# A nanobody against bacterial 6-carboxy-5,6,7,8-tetrahydropterin synthase

## The starting design

The starting design is a 118-residue nanobody that meets bacterial 6-carboxy-5,6,7,8-tetrahydropterin synthase mainly through CDR2 and CDR3. All structures and outcomes here are model predictions, with no experiment behind them.

Target sequence: MFEIKVIKYFKASHGLYNFQGEDEPIHEHHWRMEVVVTSEEVDVSGCAIDFHEVDQAIAEVIRPYEGKAFNDVEPFIEISPSAELIAKHFYNRLAPAFNKQHTALLSVTICEDDYHRATYFT

Starting nanobody: EVQLQASGGGLVQPGGSLRLSCAASGITVSDADMSWYRQAPGKQREVVATIFTSGLTIYQDSVEGRFTISRDMAKNTVYLQMNSLKPEDTAVYFCNALDVDGSGRYYWGQGTQVTVSS

Computed backbone of the complex, before any changes:
Amino acid sequence: MFEIKVIKYFKASHGLYNFQGEDEPIHEHHWRMEVVVTSEEVDVSGCAIDFHEVDQAIAEVIRPYEGKAFNDVEPFIEISPSAELIAKHFYNRLAPAFNKQHTALLSVTICEDDYHRATYFT
Amino acid sequence: EVQLQASGGGLVQPGGSLRLSCAASGITVSDADMSWYRQAPGKQREVVATIFTSGLTIYQDSVEGRFTISRDMAKNTVYLQMNSLKPEDTAVYFCNALDVDGSGRYYWGQGTQVTVSS
Repeated sequence: MFEIKVIKYFKASHGLYNFQGEDEPIHEHHWRMEVVVTSEEVDVSGCAIDFHEVDQAIAEVIRPYEGKAFNDVEPFIEISPSAELIAKHFYNRLAPAFNKQHTALLSVTICEDDYHRATYFT
Repeated sequence: EVQLQASGGGLVQPGGSLRLSCAASGITVSDADMSWYRQAPGKQREVVATIFTSGLTIYQDSVEGRFTISRDMAKNTVYLQMNSLKPEDTAVYFCNALDVDGSGRYYWGQGTQVTVSS
């Protein structure tokens, strides 16, 4: 069993809904996203996964939010864009790209800064 | 007003083929992330295939190699070509758009029933 981690950085802003009774003001983070994929095998070149295809899938699911407020794009128009719920959303959007016969999406981690991160896994 | 009109469902035997169509108005299909979802009785709605604005496609593992998502810019329509259909593909299929560069909203088409049985 192999474990592969891919890291992507992006800028986006957010504000939590109903935080201590009120909506939080919008503020920006330099987000770090960590995607962990497991693989049961490697190909004839010794590669467990095609990093180009992985990078493309990750870039596509981030693209609606990059340079914007999470709050302005579904599902975070209605769902509070906490690091926890962002991680869950990205996990669910990426699962079709990685849940294959011999590979599986293990986890997605969203770090809003050096001190605060949330991981979603099933 | 954004509208998505899904069609092309029906009854088919195992191993058969269907092509679903999603005609869009009020939104250009190349400016949105377009997806097909399906929902079987008693199950949660799940994404089957997505075509991103870039043209990159992603498929659920259970349909990869059998289903193909595509779009026709001239007709402003998204298709799902479904080949080698299996009973487990039986579901209501829904077209979805995420208006990435515009409203940031989801838009959903009406469901179209696909039934695969002998």

Numbering runs sequentially along each chain and follows no antibody scheme. CDR2 lies against a helical stretch of the target, with Phe52 and Ser54 at target Glu60 and Leu56 at target Gln56. The nanobody's Asp33, Thr53 and Asp101 gather around target Arg63, while its Tyr59, Asp61 and Glu64 meet target Lys100. In CDR3, Leu98 and Val100 rest on target Pro64, and residues 104 to 106 run past target Glu74 and Ile77.

Each candidate is made by mutating the incumbent, the best nanobody so far, and is compared with it.

## The Glu60 helix and the neighboring loop

Phe52Ile + Leu98Phe ranks far worse than the starting design. Phe52 in CDR2 and Leu98 in CDR3 normally rest on target Glu60 and Pro64. The candidate has no reliable modelled pose, so its contacts cannot be read and neither mutation can be singled out.

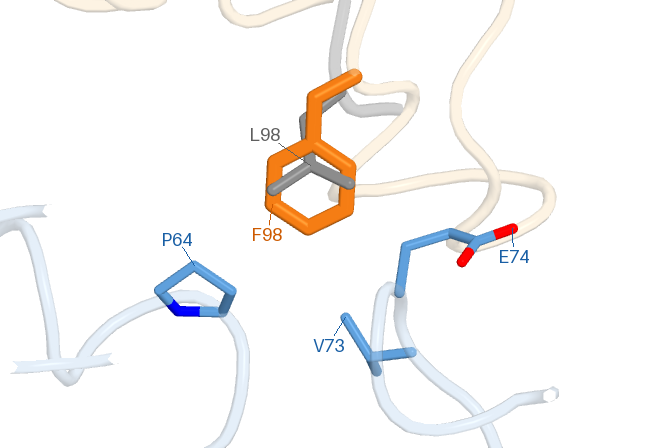
Leu98Phe near target Pro64, Val73 and Glu74, with the old side chain gray, the new one orange and target residues blue, as in all close-ups. These views use one predicted model apiece and draw its polar contacts as dashes; the text goes by what most predictions agree on, which may be fewer bonds.

Phe52Asn + Leu56Arg is disfavored by the calculation. Asn52 hydrogen-bonds to target Glu60, and Arg56 adds a salt bridge to it while staying against target Gln56. The nanobody's Thr53, however, lets go of target Arg63. The new polar bonds may not repay the loss of nonpolar packing and the cost of shedding water.

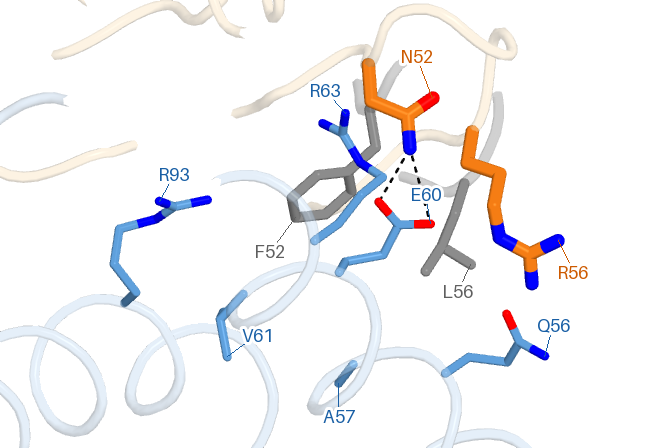
Phe52Asn + Leu56Arg with target Gln56, Glu60 and Arg63.

With Phe52Tyr + Leu56Phe, the modelled interface improves. Tyr52 stays on target Glu60, while Phe56 extends the leucine's contact with target Gln56 to Ala57 and Glu60, as a broad ring lying along a helix can. Elsewhere, nanobody Tyr37 bonds to target Arg93 and Arg105 pairs with target Glu74, though Asp101 loses its salt bridge to target Arg63. The credit cannot be divided, and both mutations enter the incumbent.

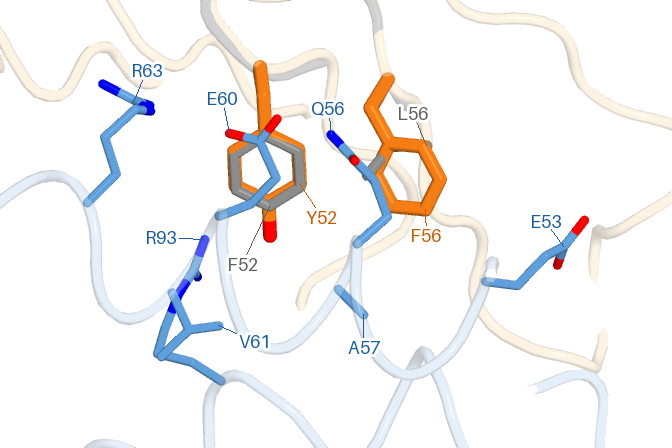
Phe52Tyr + Leu56Phe with target Gln56, Ala57 and Glu60.

Gly104Asp, in CDR3, ranks worse. The glycine's backbone hydrogen bond to the backbone of target Glu74 survives, and the aspartate adds packing on target Lys68 and Val73 and a salt bridge to the lysine. But nanobody Val100 loses its backbone hydrogen bond to that lysine, and Arg105 its salt bridge. The added side chain seems to disturb its neighbors.

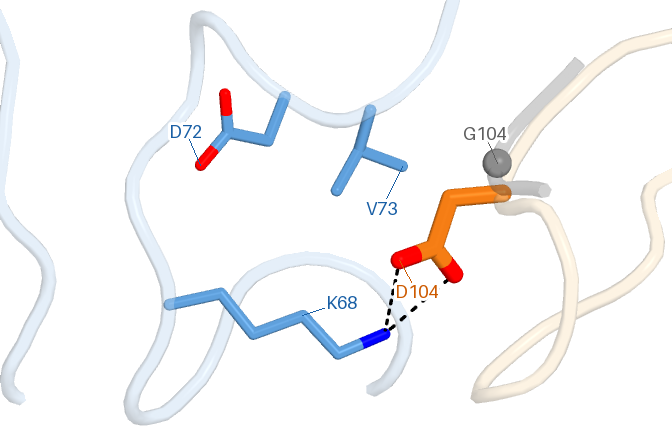
Gly104Asp with target Lys68, Asp72 and Val73.

The predicted effect of Tyr52Phe + Asp101Ser is positive, and this candidate becomes the incumbent. Without the hydroxyl, Phe52 packs on target Val61 as well as Glu60. Residue 101 makes no lasting target contact as either aspartate or serine. Nanobody Leu98 gains target Val73, while the Asp33 and Tyr37 bonds to target arginines disappear. Closer nonpolar packing may be the reason, though the two mutations are not separated.

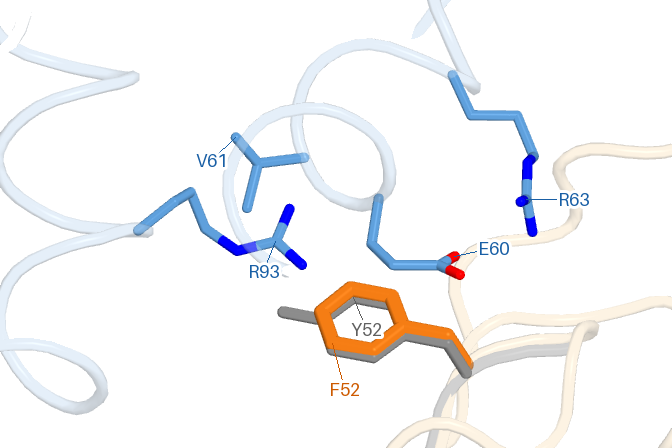
Tyr52Phe with target Glu60, Val61 and Arg93.

## CDR3 at Glu74 and the CDR2 contact surface

Gly104Leu is strongly disfavored. Leucine keeps the backbone bond to target Glu74 and presses on target Lys68 and Val73. Meanwhile nanobody Leu98 comes off Val73, Val100 loses its bond to Lys68, and Arg105 loses its salt bridge. Since both an acidic and a nonpolar side chain do harm here, crowding is a likelier cause than charge.

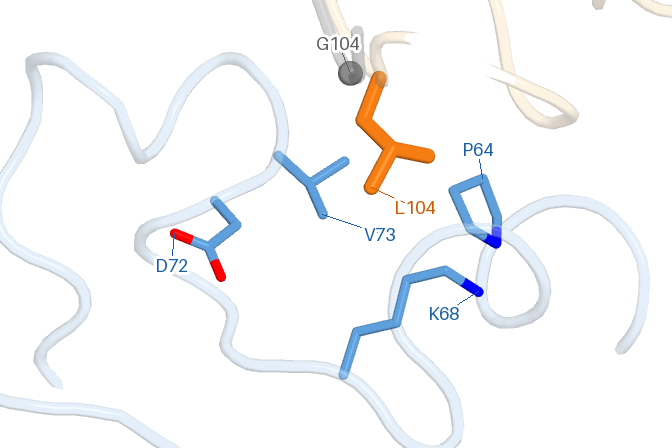
Gly104Leu with target Pro64, Lys68 and Val73.

Phe52Met + Tyr106Ile leaves the ranking essentially unchanged, and the incumbent stays. Met52 retains target Glu60 but not Val61, Ile106 takes over the tyrosine's packing on target Glu74, and nanobody Asp33 finds a salt bridge with target Arg93. In this combination at least, nonpolar side chains can stand in for both rings.

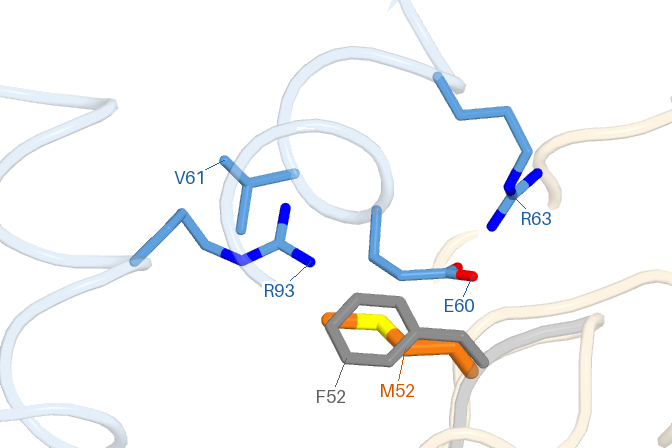
Phe52Met with target Glu60, Val61 and Arg93.

Arg105Asp + Tyr106Lys is predicted to diminish binding. Arg105 both pairs with target Glu74 and packs on target Ile77. Aspartate does neither and puts a negative charge beside the glutamate, while Lys106 lies against it without forming a salt bridge. The charge reversal is the likely problem, although it is not tested alone.

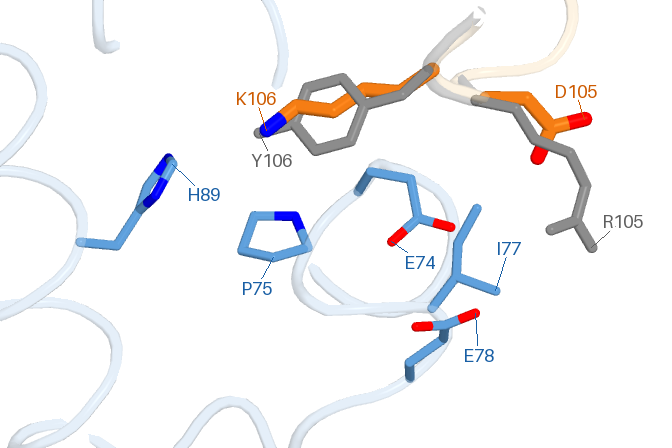
Arg105Asp + Tyr106Lys with target Glu74, Pro75 and Ile77.

The modelled interface deteriorates with Ser54Val in CDR2. The serine hydrogen-bonds to target Glu60, whereas valine has no hydroxyl and only grazes target Gln56, Glu60 and Arg63. Nanobody Phe52 also slips off target Val61, and Arg105 loses its salt bridge. The position appears to need a hydrogen-bond donor more than nonpolar bulk.

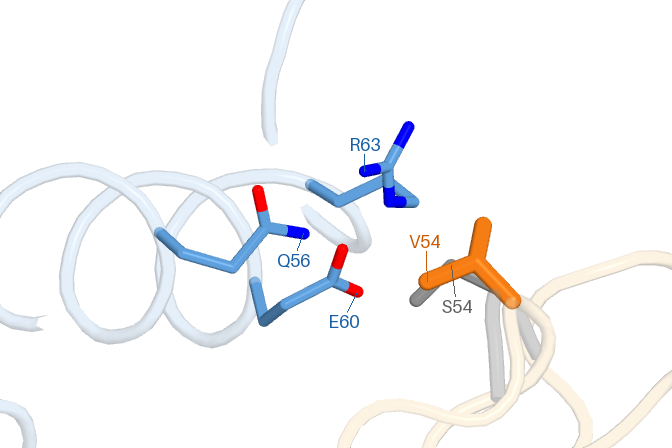
Ser54Val with target Gln56, Glu60 and Arg63.

Ile58Tyr + Tyr106Asn ranks much worse. The nanobody's Ile58 sits on target Pro96 and Ala97. Tyrosine keeps Ala97 but gives up Pro96, packing on target Ala57 and bonding to its backbone. Asn106 stays on target Glu74 and adds a backbone hydrogen bond, while Phe52 loses target Val61. Lost nonpolar fit may outweigh the new bonds, but either mutation could be responsible.

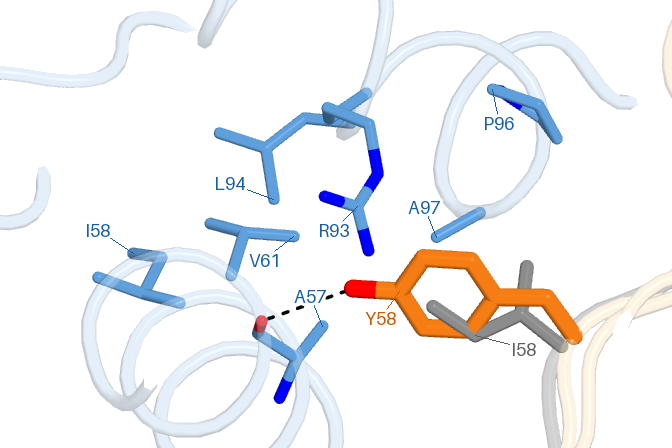
Ile58Tyr with target Ala57, Pro96 and Ala97.

For Ser103Lys + Gly104Asn, the predicted effect is strongly negative. CDR3 residue 103 only brushes target Asp72 before and after, and the lysine forms no salt bridge. Asn104 keeps the backbone bond to target Glu74, hydrogen-bonds to target Lys68 and packs on target Val73, which nanobody Leu98 no longer reaches. This fits crowding at 104, though Lys103 may contribute.

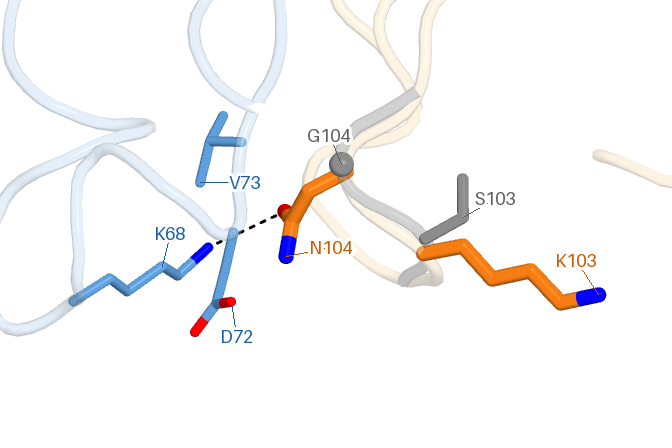
Ser103Lys + Gly104Asn with target Lys68, Asp72 and Val73.

Phe52Arg + Tyr106His is heavily disfavored by the calculation. It replaces the ring on target Glu60 and Val61 and the ring on target Glu74 with more polar groups. Arginine might seem a natural partner for Glu60, but target Arg93 is also close. No dependable pose emerges, so the cause remains open.

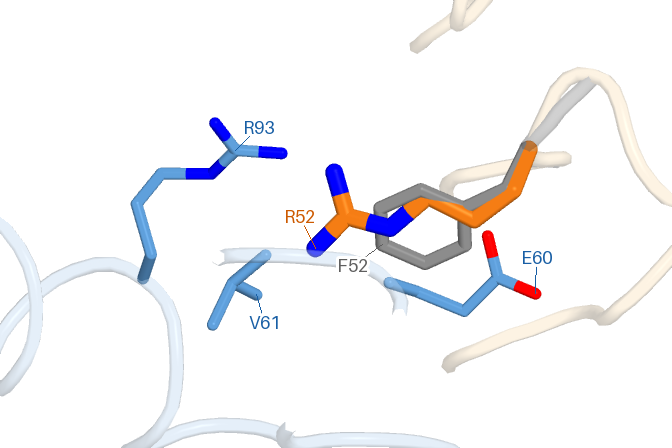
Phe52Arg, laid onto the incumbent's pose, with target Glu60, Val61 and Arg93.

Phe56Ile on its own ranks far worse. Isoleucine still touches target Gln56 and Glu60 but misses Ala57. The nanobody's Phe52 and Leu98 also lose target Val61 and Val73, respectively. Nonpolar character alone is evidently not enough: the flat ring probably helps seat the wider interface, which suggests it mattered in Phe52Tyr + Leu56Phe too.

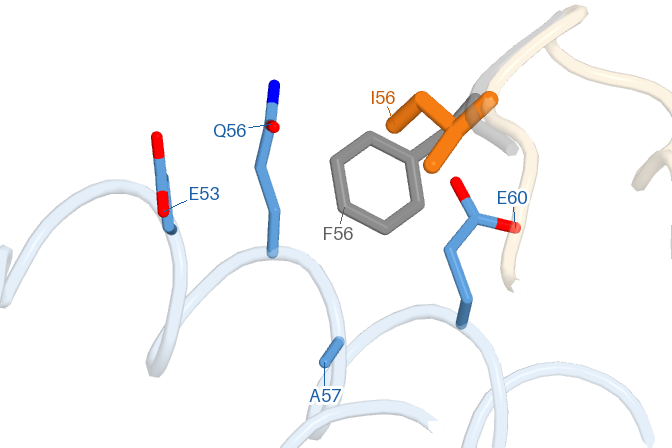
Phe56Ile with target Gln56, Ala57 and Glu60.

## The Lys100 edge and CDR3 around Pro64

Tyr59Trp makes no appreciable difference to the ranking and is not carried forward. This CDR2 residue keeps its backbone hydrogen bond to target Lys100, an interaction that should depend little on which ring is present. Nanobody Thr50 gains a bond to target Arg93, while Ile58 loses target Pro96 and Arg105 its salt bridge.

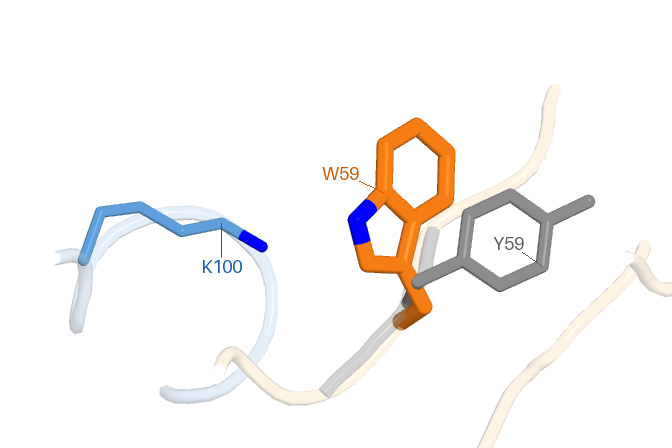
Tyr59Trp with target Lys100.

Gly104Arg is predicted to diminish binding sharply. The backbone bond to target Glu74 persists, but the arginine lies against target Val73 and Lys68, bringing two positive charges together. Nanobody Leu98 and Val100 lose their respective contacts with those residues. Repulsion probably adds to the crowding seen with other side chains here.

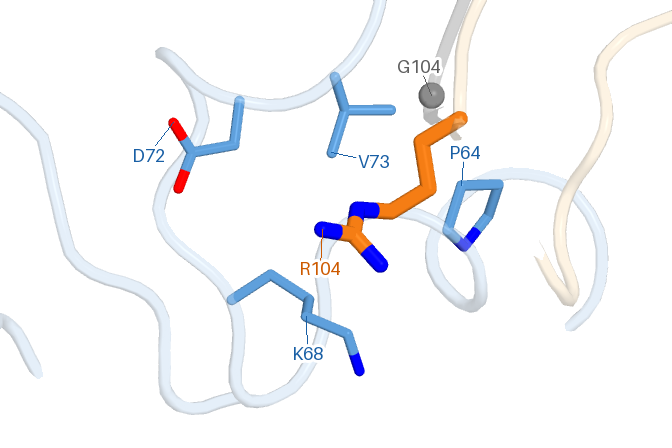
Gly104Arg with target Pro64, Lys68 and Val73.

With Phe52Tyr + Leu98Arg, the modelled interface deteriorates badly. Tyr52 keeps target Glu60 and loses Val61. Arg98 abandons the leucine's packing on target Pro64 and Val73, bonding to target Tyr65 and the Glu74 backbone, close to the like charge of target Arg93. Nanobody Gly104 and Arg105 both let go of Glu74. Tyr52 was tolerated in an earlier incumbent, so the charge at this nonpolar site is the main suspect.

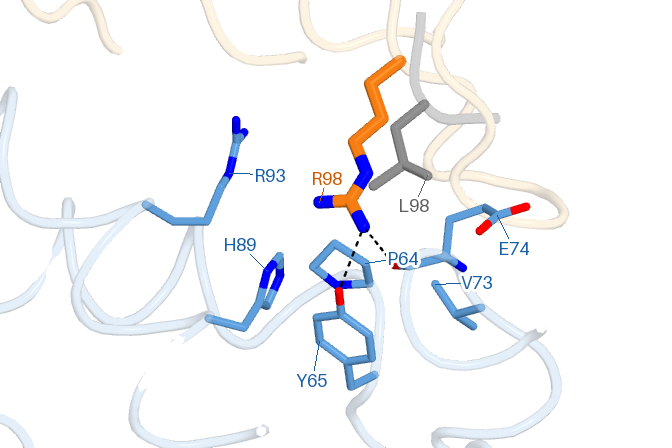
Leu98Arg with target Pro64, Tyr65, Val73, Glu74 and Arg93.

Val100Tyr is favored by the calculation and gives a new incumbent. Like valine, the tyrosine packs on target Pro64 and keeps the backbone hydrogen bond to target Lys68, but it also reaches target Arg63. Aromatic rings lie well against proline and arginine, and this one appears to add surface without displacing other contacts.

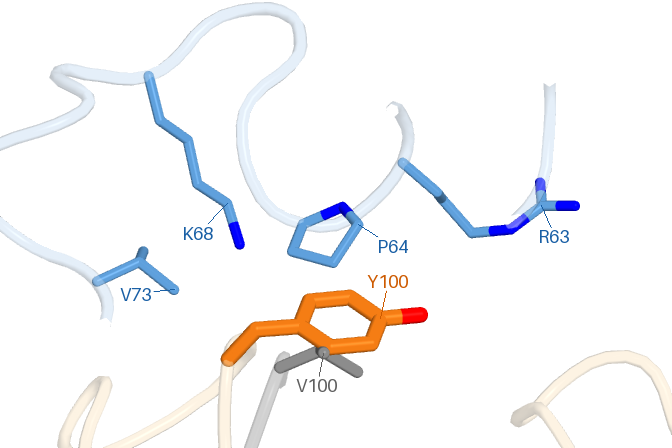
Val100Tyr with target Arg63, Pro64 and Lys68.

Gly104Tyr ranks far worse. The ring spreads over target Pro64, Lys68 and Val73, and the backbone bond to target Glu74 holds. However, nanobody Leu98 loses Val73, Tyr100 loses its bond to Lys68, and Tyr106 comes off target Pro75. The ring seems to take up room that the rest of CDR3 needs.

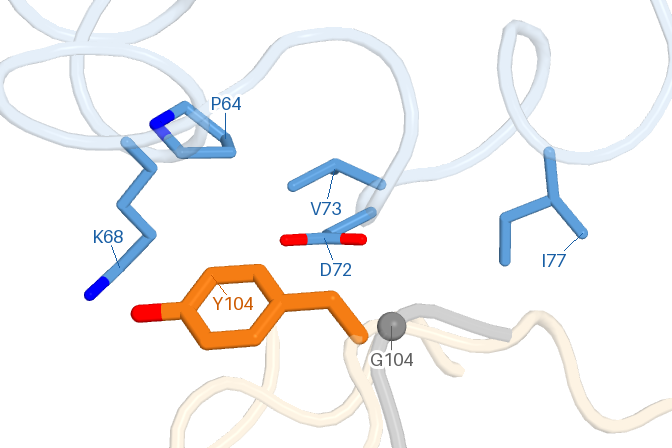
Gly104Tyr with target Pro64, Lys68 and Val73.

## The final design

The best design carries Leu56Phe + Val100Tyr + Asp101Ser, with position 52 back at its original phenylalanine. It ranks far better than the starting design, and its interface is predicted with confidence.

Final nanobody: EVQLQASGGGLVQPGGSLRLSCAASGITVSDADMSWYRQAPGKQREVVATIFTSGFTIYQDSVEGRFTISRDMAKNTVYLQMNSLKPEDTAVYFCNALDYSGSGRYYWGQGTQVTVSS

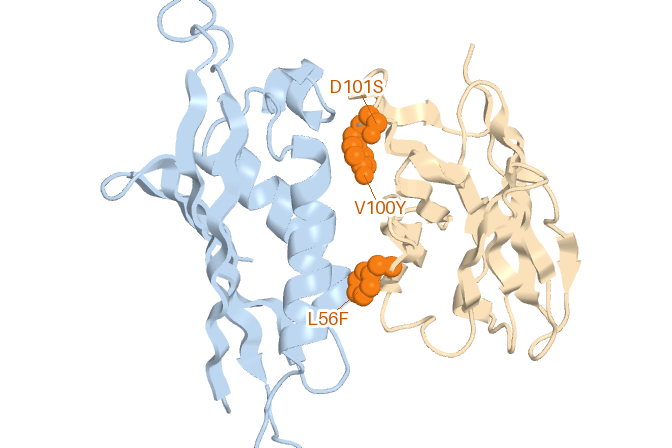
The final complex, with the target pale blue, the nanobody pale orange and the side chains that differ from the start as orange spheres.

## What the target wants from a binder

Along the target's helical surface from Gln56 to Pro64, the predictions favor broad, uncharged packing. The clearest cases are nanobody Phe56 across target Gln56, Ala57 and Glu60, and Tyr100 on target Arg63 and Pro64. The favored design also has Phe52 on target Glu60 and Val61, Leu98 on target Pro64 and Val73, and Ile58 on target Pro96 and Ala97, though these positions are only varied in pairs.

The polar contacts worth keeping are nanobody Ser54 to target Glu60 and, probably, a positive residue at 105 facing target Glu74. Position 104 is best left as glycine, which makes the backbone bond to that glutamate and leaves room for its neighbors. There appears to be some latitude for tryptophan at 59, and for methionine at 52 together with isoleucine at 106.

The calculations argue against any tested side chain at nanobody position 104, isoleucine at 56, valine at 54, and combinations that put arginine at 52, 56 or 98 or aspartate at 105. A new hydrogen bond or salt bridge is a poor guide when it costs existing packing or backbone contacts.